# Recognition of a NIPSNAP family protein by a designed minibinder

The target, a NIPSNAP family protein from Enterobacterales (possibly a single domain): MPNVIEVLQYTLNPGTGDAFHSVMKCQSVPLHTSCGINVLRFGNSLHDNDNYYLVREFENLAKMEAVLAQFYADSRWREGPRSEIISMIQESHRVVMSGDLPIA

The starting 90-residue binder: MLEEILEAFAAILGDKFDPNNPTPNQAEEVGLVLEFFQAAKEARRLKGSPEGEAARDKLDEAKFKAFAFANKHFPKGDAEDIQEFMMGRV

In silico complex, binder last:
């Protein structure tokens, strides 16, 4: 059974790319790992430092929803990086895809 | 759109929120959050057009208004829950 890949793209407030990455690298992503969430990739876009990506992997759709619900309810998220993260995001977009990529 | 906002406020505020009889501050914030989602829809519709930059400016204004009102008139935890709901998956 193929895993599920979630790709998030954030458009950040101008000039906040480095600050956002610091919070992701030092606080949010380590918290993801401690909650059992596999973060495959994260970082600033090469073309625009204020454009950011986060790629997370889950066993299936049901597990994705359950694990994320637990993550966002966790006091370490709510009392930790949440406020700073949401203050720097202008908008976000989400794509959820199969980990089984088509052969081209 | 309004129904999802009212459901979110009920979940966030619990017994403090009656959708049939909201407090003036609750009603104002619901309206500001609705305006935010409407501005977001319009910004997506106009992306890449000459009007797109103005639509994004209105979206940024709508976000600021809803965030500021929540911070001023709601307990910190409730304000941040509303703001997280607005920003979606983070």
């Amino acid at each position: 059974m193929p895993n599920v890949i979630e790709v998030l793209q954030y458009t950040l407030n101008p000039g906040t790319g480095d600050a956002f990455h610091s919070v992701m690298k030092c606080q949010s992503v380590p918290l993801h790992t401690s909650c059992g969430i596999n973060v495959l990739r994260f970082g600033n876009s090469l073309h625009d430092n204020d454009n950011y990506y986060l790629v997370r992997e889950f066993e299936n759709l049901a597990k994705m929803e359950a694990v994320l619900a637990q993550f966002y309810a966790d006091s370490r998220w709510r009392e930790g990086p949440r406020s700073e993260i949401i203050s720097m995001i202008q908008e976000s977009h989400r794509v959820v895809m199969s980990g089984d990529l088509p052969i081209a | 759109m309004l129904e999802e906002i009212l459901e979110a406020f009920a979940a966030i505020l619990g017994d403090k929120f009656d959708p049939n009889n909201p407090t003036p501050n609750q009603a104002e914030e619901v309206g500001l959050v609705l305006e935010f989602f409407q501005a977001a829809k319009e910004a997506r519709r106009l992306k890449g057009s000459p009007e797109g930059e103005a639509a994004r400016d209105k979206l940024d204004e709508a976000k600021f208004k809803a965030f500021a009102f929540a911070n001023k008139h709601f307990p910190k935890g409730d304000a941040e829950d509303i703001q997280e709901f607005m920003m979606g998956r983070v």

The target site combines strands bearing Tyr10 and Gln90 to His93, helices bearing Tyr72, Trp77, Arg78, Arg82, Ile85 and Ile86, and a loop bearing Ile89. The starting binder meets it with helices 3 and 4 and its C-terminal loop.

All structures and binding effects here are computational predictions; none was measured. Each mutant is made from and compared with the template, the best design so far, which changes only where stated.

## 1. Asp81Asn + Val90Arg

This mutant is predicted to diminish binding, and no reliable complex emerges. In the template, helix 4's Asp81 pairs with target Arg78 and Arg82, while the C-terminal Val90 rests against target Trp77, Ile85 and Ile89. Neutralizing the acid or putting a charge in that hydrophobic pocket could each be responsible.

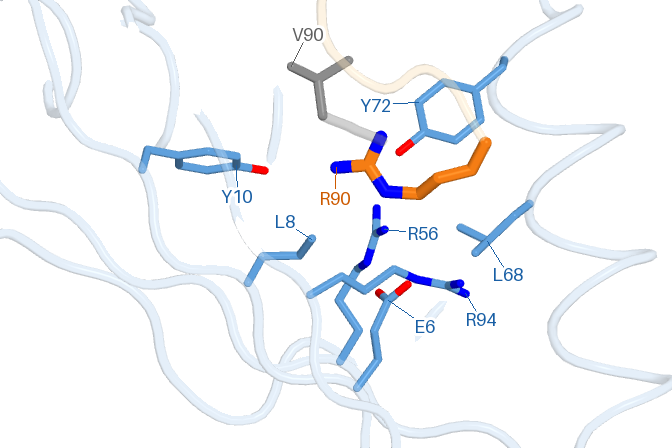
Val90Arg overlaid on the template's pose near target Tyr10, Tyr72 and Arg94, with the old side chain gray, the new one orange and target residues blue. Throughout, dashed lines are the polar contacts of just the one model drawn; only those that persist from model to model count as bonds in the text.

## 2. Glu84Asp

Shortening this helix 4 acid is predicted to boost binding. Glu84 hydrogen-bonds to target Trp77 and pairs with Arg82; Asp84 forms salt bridges with target Arg78 and Arg82. Binder Glu80 switches its salt bridge from Arg82 to Arg78, and binder Asp81 releases Arg82. The shorter side chain apparently arranges the charges more favorably. This mutant becomes the template.

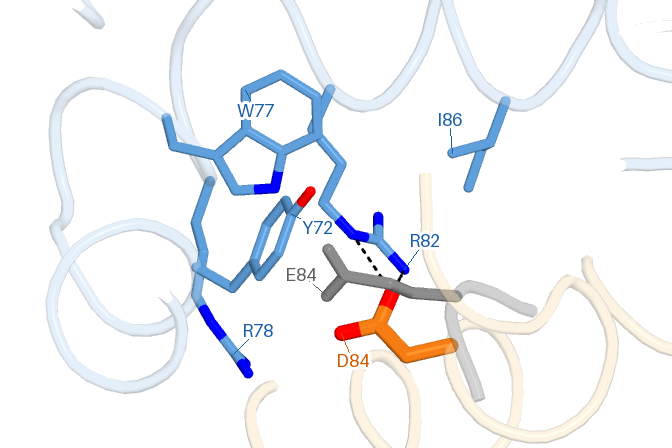
Glu84Asp with target Trp77, Arg78 and Arg82.

## 3. Phe36Tyr + Gly77Glu

Together these substitutions are predicted to boost binding greatly. Phe36, in helix 2, has no stable target contact, but tyrosine's added hydroxyl reaches the backbone of target Gln90. In helix 4, Gly77 only grazes target Arg78, whereas Glu77 packs against it and makes a backbone hydrogen bond. Binder Ala40 and Leu59 also settle against target Glu91. The credit cannot be divided, and both substitutions enter the template.

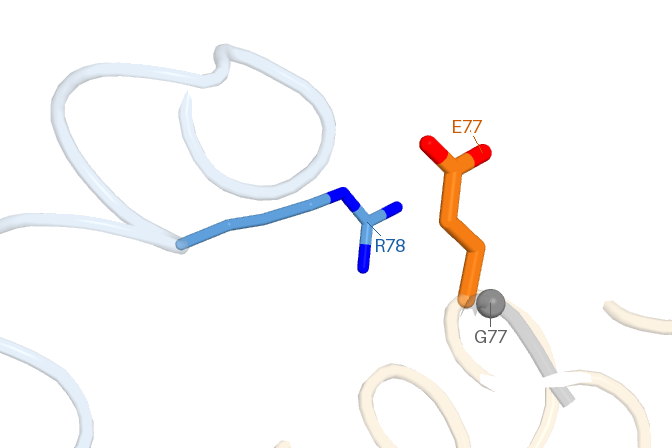
Gly77Glu beside target Arg78.

## 4. Phe67Val + Gln83Leu

Here the changes are predicted to diminish binding sharply. Phe67, in helix 3, covers target Ile86, which the smaller valine no longer steadily reaches. In helix 4, leucine cannot reproduce Gln83's hydrogen bond to target Arg82. The cost probably reflects lost packing, lost polar pairing or both.

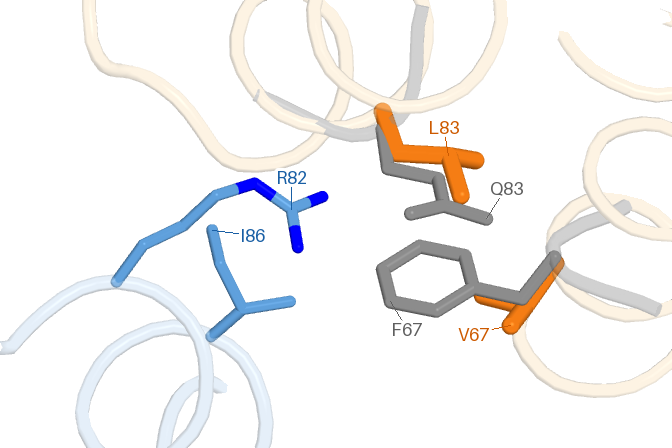
Phe67Val and Gln83Leu with target Arg82 and Ile86.

## 5. Arg44Lys + Glu80Gln

Though chemically conservative, this pair is predicted to diminish binding greatly. Arg44, in helix 2, hydrogen-bonds to target Gln9, pairs with Glu91 and lies against His93; lysine, lacking the broad guanidinium group, sustains none of this. In helix 4, Gln80 replaces a salt bridge to target Arg78 with hydrogen bonds. Binder Tyr36, Ala40 and Leu59 also lose contacts, suggesting a wider loosening along the target strand.

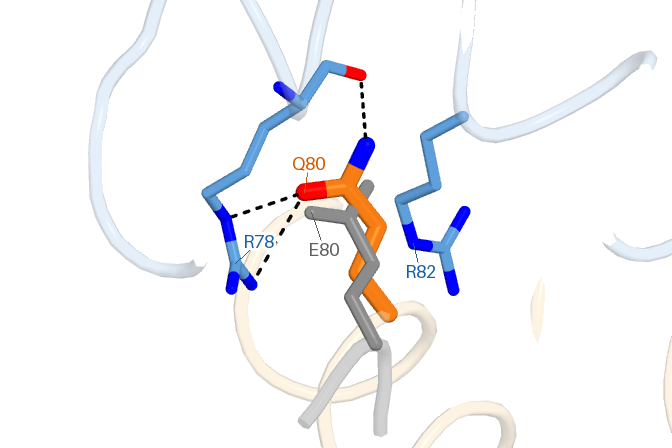
Glu80Gln with target Arg78 and Arg82.

## 6. Leu59Val + Val90Phe

The outcome is a large predicted drop in binding. Shortening helix 3's Leu59 preserves contact with target Gln90 but forfeits Glu91. Phe90 still occupies the pocket, trading target Met24 and Ile85 for Trp77 and Ile86. Binder Glu77 leaves target Arg78, so the bulky ring may be displacing helix 4.

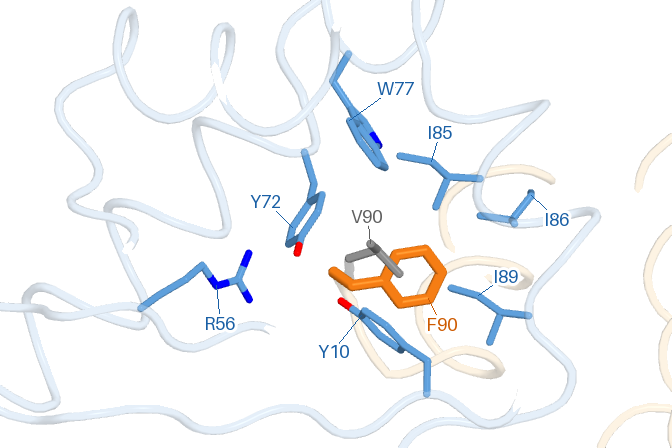
Val90Phe among target Tyr10, Trp77, Ile86 and Ile89.

## 7. Tyr36His + Val90Met

These substitutions are predicted to diminish binding. The shorter His36 loses tyrosine's hydrogen bond to the backbone of target Gln90. Met90 gives up valine's hydrophobic pocket and its backbone bond to target Tyr72, merely brushing Arg94. Anchors at separate parts of the site thus slip together.

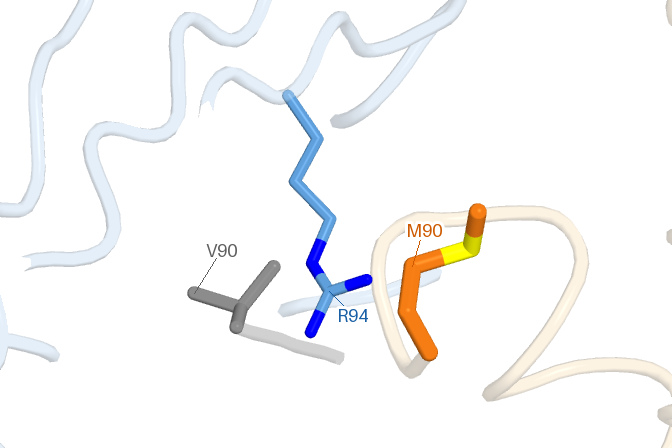
Val90Met near target Arg94, with the old binder overlaid on the new pose.

## 8. Ala40Tyr + Arg89Val

Predicted binding falls steeply. Helix 2's Ala40 simply packs against target Glu91; Tyr40 adds hydrogen bonds to target His93 and the Ser92 backbone. However, binder Arg44 loses its salt bridge to Glu91, and binder Leu59 loses its packing, perhaps through crowding. In the C-terminal loop, Val89 gains target Trp77 and Ile86 but drops the backbone bond to target Arg56. New contacts need not repay those they displace.

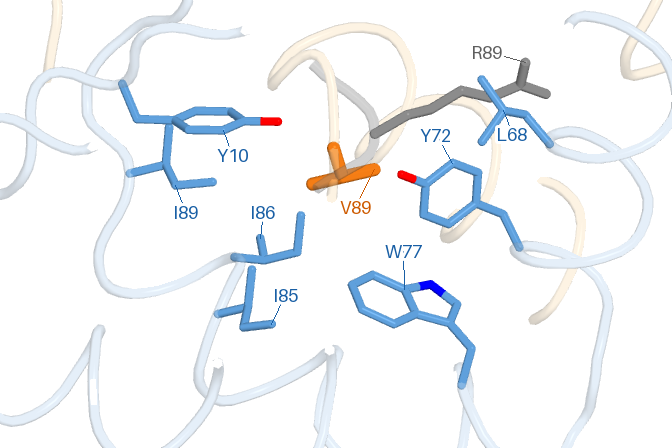
Arg89Val with target Tyr72, Trp77 and Ile86.

## 9. Asp81Phe + Val90Met

This combination is predicted to diminish binding substantially. Phe81 lies against target Ala73 and Arg78 but cannot supply aspartate's salt bridge. Met90 stays in the pocket this time, touching target Trp77 in place of Met24. Binder Glu77 and Arg89 also lose backbone bonds. The missing charge is a plausible cause, although methionine may contribute.

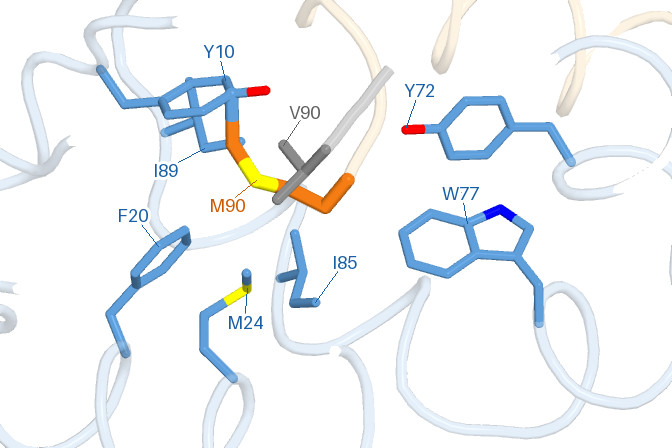
Val90Met among target Tyr10, Trp77, Ile85 and Ile89.

## 10. Ala11Lys + Val90Pro

The pair is predicted to boost binding. Ala11, in helix 1, has no stable target contact, and Lys11 only skims target Glu65. Pro90 keeps valine's packing on target Tyr10, Ile85 and Ile89 and its backbone bond to Tyr72, but loses Met24. The contacts do not explain the gain; proline may stiffen the terminus, or lysine may add a loose attraction. Both are carried into the template.

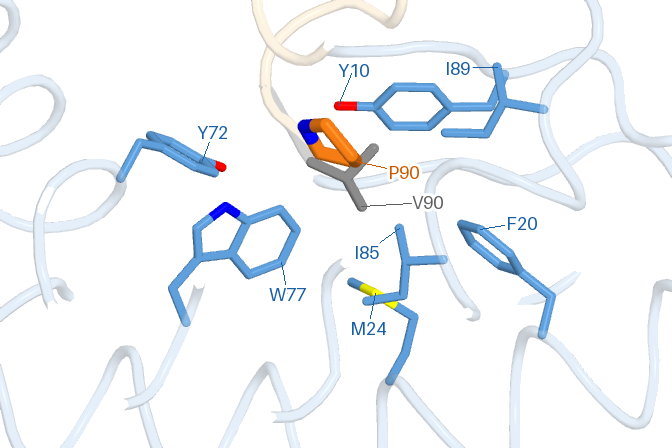
Val90Pro among target Tyr10, Tyr72, Ile85 and Ile89.

## 11. Ala40Arg + Pro90Val

A large loss of binding is predicted. Arg40 packs on target Glu91 as alanine does, without forming a salt bridge, while binder Tyr36, Arg44 and Leu59 each lose contact with part of the site. Val90 touches target Trp77 instead of Ile85. As with tyrosine, a large residue at position 40 may crowd its neighbors, though removing proline could also matter.

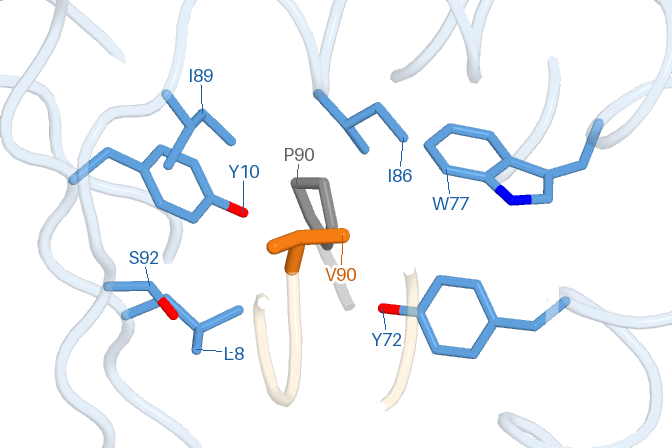
Pro90Val with target Tyr10, Trp77 and Ile89.

## 12. Glu77Gln

This substitution is predicted to leave binding essentially unchanged. Gln77 retains both the packing and the backbone hydrogen bond with target Arg78, suggesting that charge is dispensable here. The template keeps Glu77.

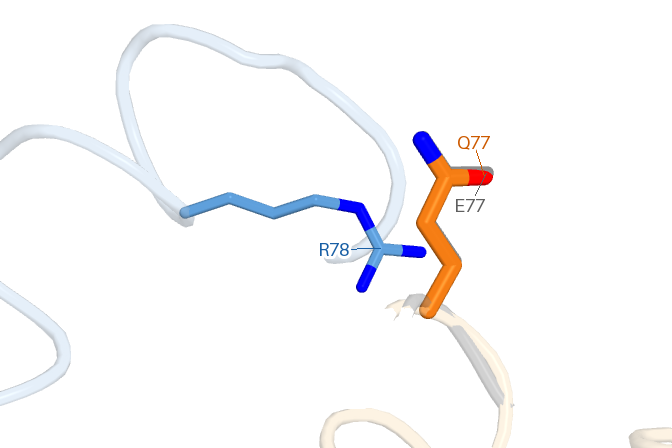
Glu77Gln beside target Arg78.

## 13. Asp81Glu + Asp84Glu

Lengthening these helix 4 acids is predicted to diminish binding severely. Glu81 loses aspartate's salt bridge and scarcely meets target Arg78. Glu84 keeps the bonds that Asp84 makes in this template, to target Trp77 and Arg82, but shifts its packing from Arg82 to Tyr72. As in mutant 2, reach seems to matter even when charge is preserved.

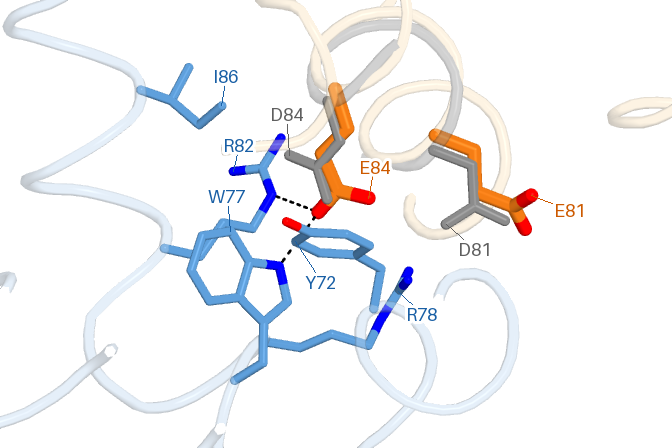
Asp81Glu and Asp84Glu with target Trp77, Arg78 and Arg82.

## 14. Arg44His + Met87Leu

Binding is predicted to diminish. His44 only grazes target His93, abandoning arginine's bonds to target Gln9 and Glu91. In helix 4, Leu87 preserves methionine's packing on target Ile86 and Ile89 and adds a backbone bond to Ser92, although binder Gly88 loses its own to target Tyr10. The missing arginine is the likelier cause.

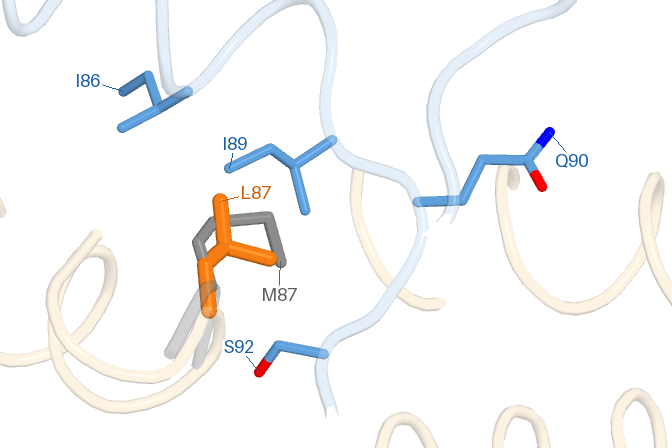
Met87Leu with target Ile86, Ile89 and Ser92.

## 15. Arg44Leu + Arg89Tyr

Replacing these arginines is predicted to diminish binding. Nonpolar Leu44 cannot bond to target Gln9 or Glu91 and hardly reaches His93. Tyr89 retains the backbone bonds to target Arg56 and Tyr72 but loses a salt bridge to target Glu65. Binder Lys11 takes over that pairing, apparently without making up the deficit.

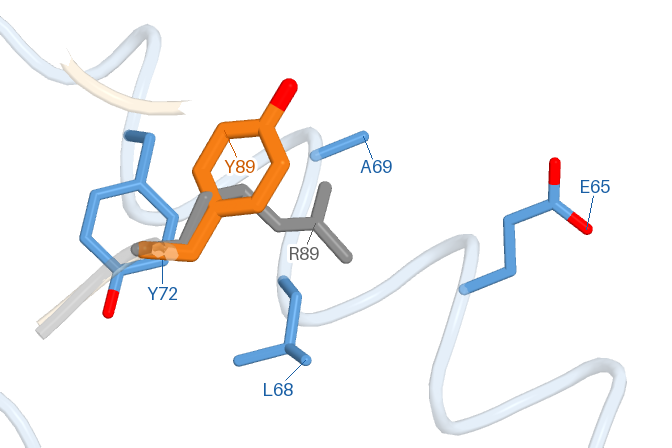
Arg89Tyr near target Glu65 and Tyr72.

## 16. Asp84Glu + Pro90Ile

This mutant is predicted to diminish binding greatly, and yields no dependable pose. It alters both the acid held against target Trp77 and Arg82 and the residue filling the pocket at target Tyr10. The result agrees with a preference for aspartate at position 84, but isoleucine's share is unknown.

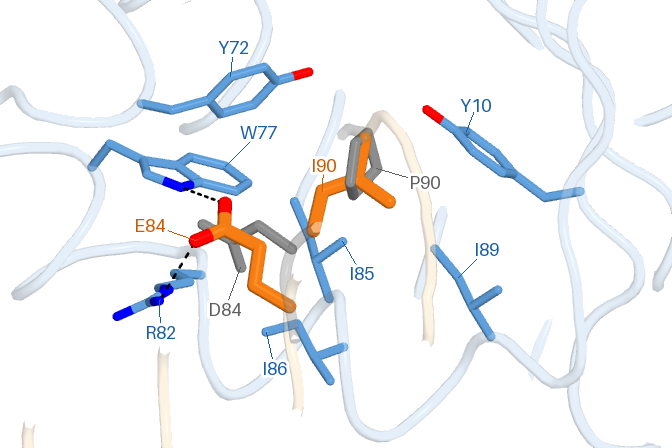
Asp84Glu and Pro90Ile with target Tyr10, Trp77, Arg82 and Ile89.

## 17. Lys63His

On its own, this helix 3 substitution is predicted to diminish binding. Lys63 donates hydrogen bonds to the backbone of target Ile86 and Ile89, where a helix ends and exposed carbonyls suit a positive charge. Histidine, shorter and mostly neutral, only brushes Ile89. Binder Tyr36, Arg44 and Arg56 also lose contacts with target Glu91, so lysine probably steadies the surrounding interface.

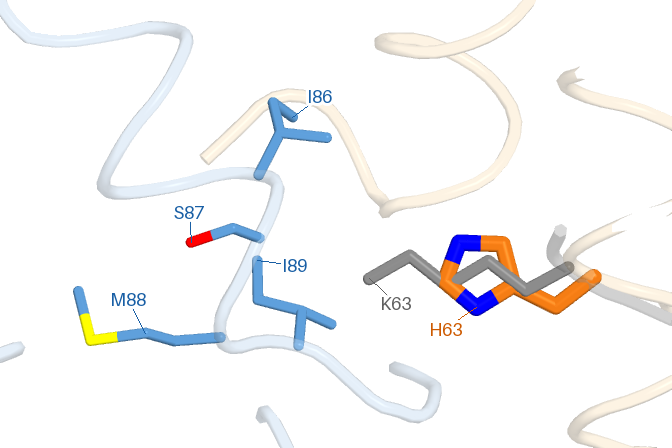
Lys63His beside target Ile86 to Ile89.

## 18. Arg89Tyr + Pro90Val

The prediction for this C-terminal pair is diminished binding. Tyr89 again cedes target Glu65 to binder Lys11. Val90 keeps proline's contacts and adds target Met24, while binder Met87 gains a backbone bond and Gly88 loses one. Such modest exchanges do not clearly explain the decline; lost charge or lost rigidity may contribute.

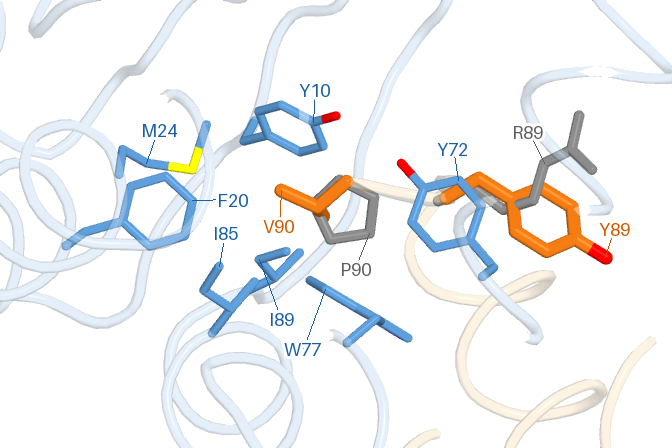
Arg89Tyr and Pro90Val, with target Tyr10, Met24, Tyr72 and Ile89.

## The resulting design

The best design is mutant 10, carrying Ala11Lys + Phe36Tyr + Gly77Glu + Glu84Asp + Val90Pro. It has a confidently modelled interface and is predicted to bind far better than the starting binder.

Its sequence: MLEEILEAFAKILGDKFDPNNPTPNQAEEVGLVLEYFQAAKEARRLKGSPEGEAARDKLDEAKFKAFAFANKHFPKEDAEDIQDFMMGRP

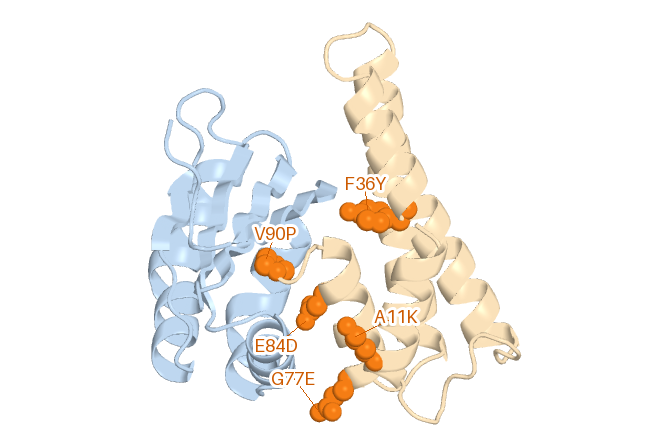
The whole final complex, with the target pale blue, the binder pale orange and side chains that differ from the start as orange spheres.

## What this target wants from a binder

Against target Arg78 and Arg82, the predictions favor an acidic helix face: Glu80, the short Asp81 and Asp84, and polar Gln83 alongside. Binder position 77 accepts glutamate or glutamine.

Around target Gln90 and Glu91, they favor hydrogen-bond donors with sufficient reach, namely binder Tyr36, Arg44, Arg56 and Lys63, together with packing from Leu59 and a small Ala40. Binder Phe67 and Met87 provide hydrophobic cover for target Ile86.

At the C terminus, the favored arrangement has binder residues 88 to 90 making backbone bonds, Arg89 pairing with target Glu65, and a compact nonpolar residue against target Tyr10, Ile85 and Ile89. Proline fills that role in the best design, accompanied by Lys11.

The predictions argue against lengthening the aspartates, neutralizing the acids at binder positions 80 and 81, replacing Arg44 or Lys63, and placing large or charged side chains at positions 40 and 90. Most of these preferences come from paired substitutions; only those at positions 63, 77 and 84 rest on single changes.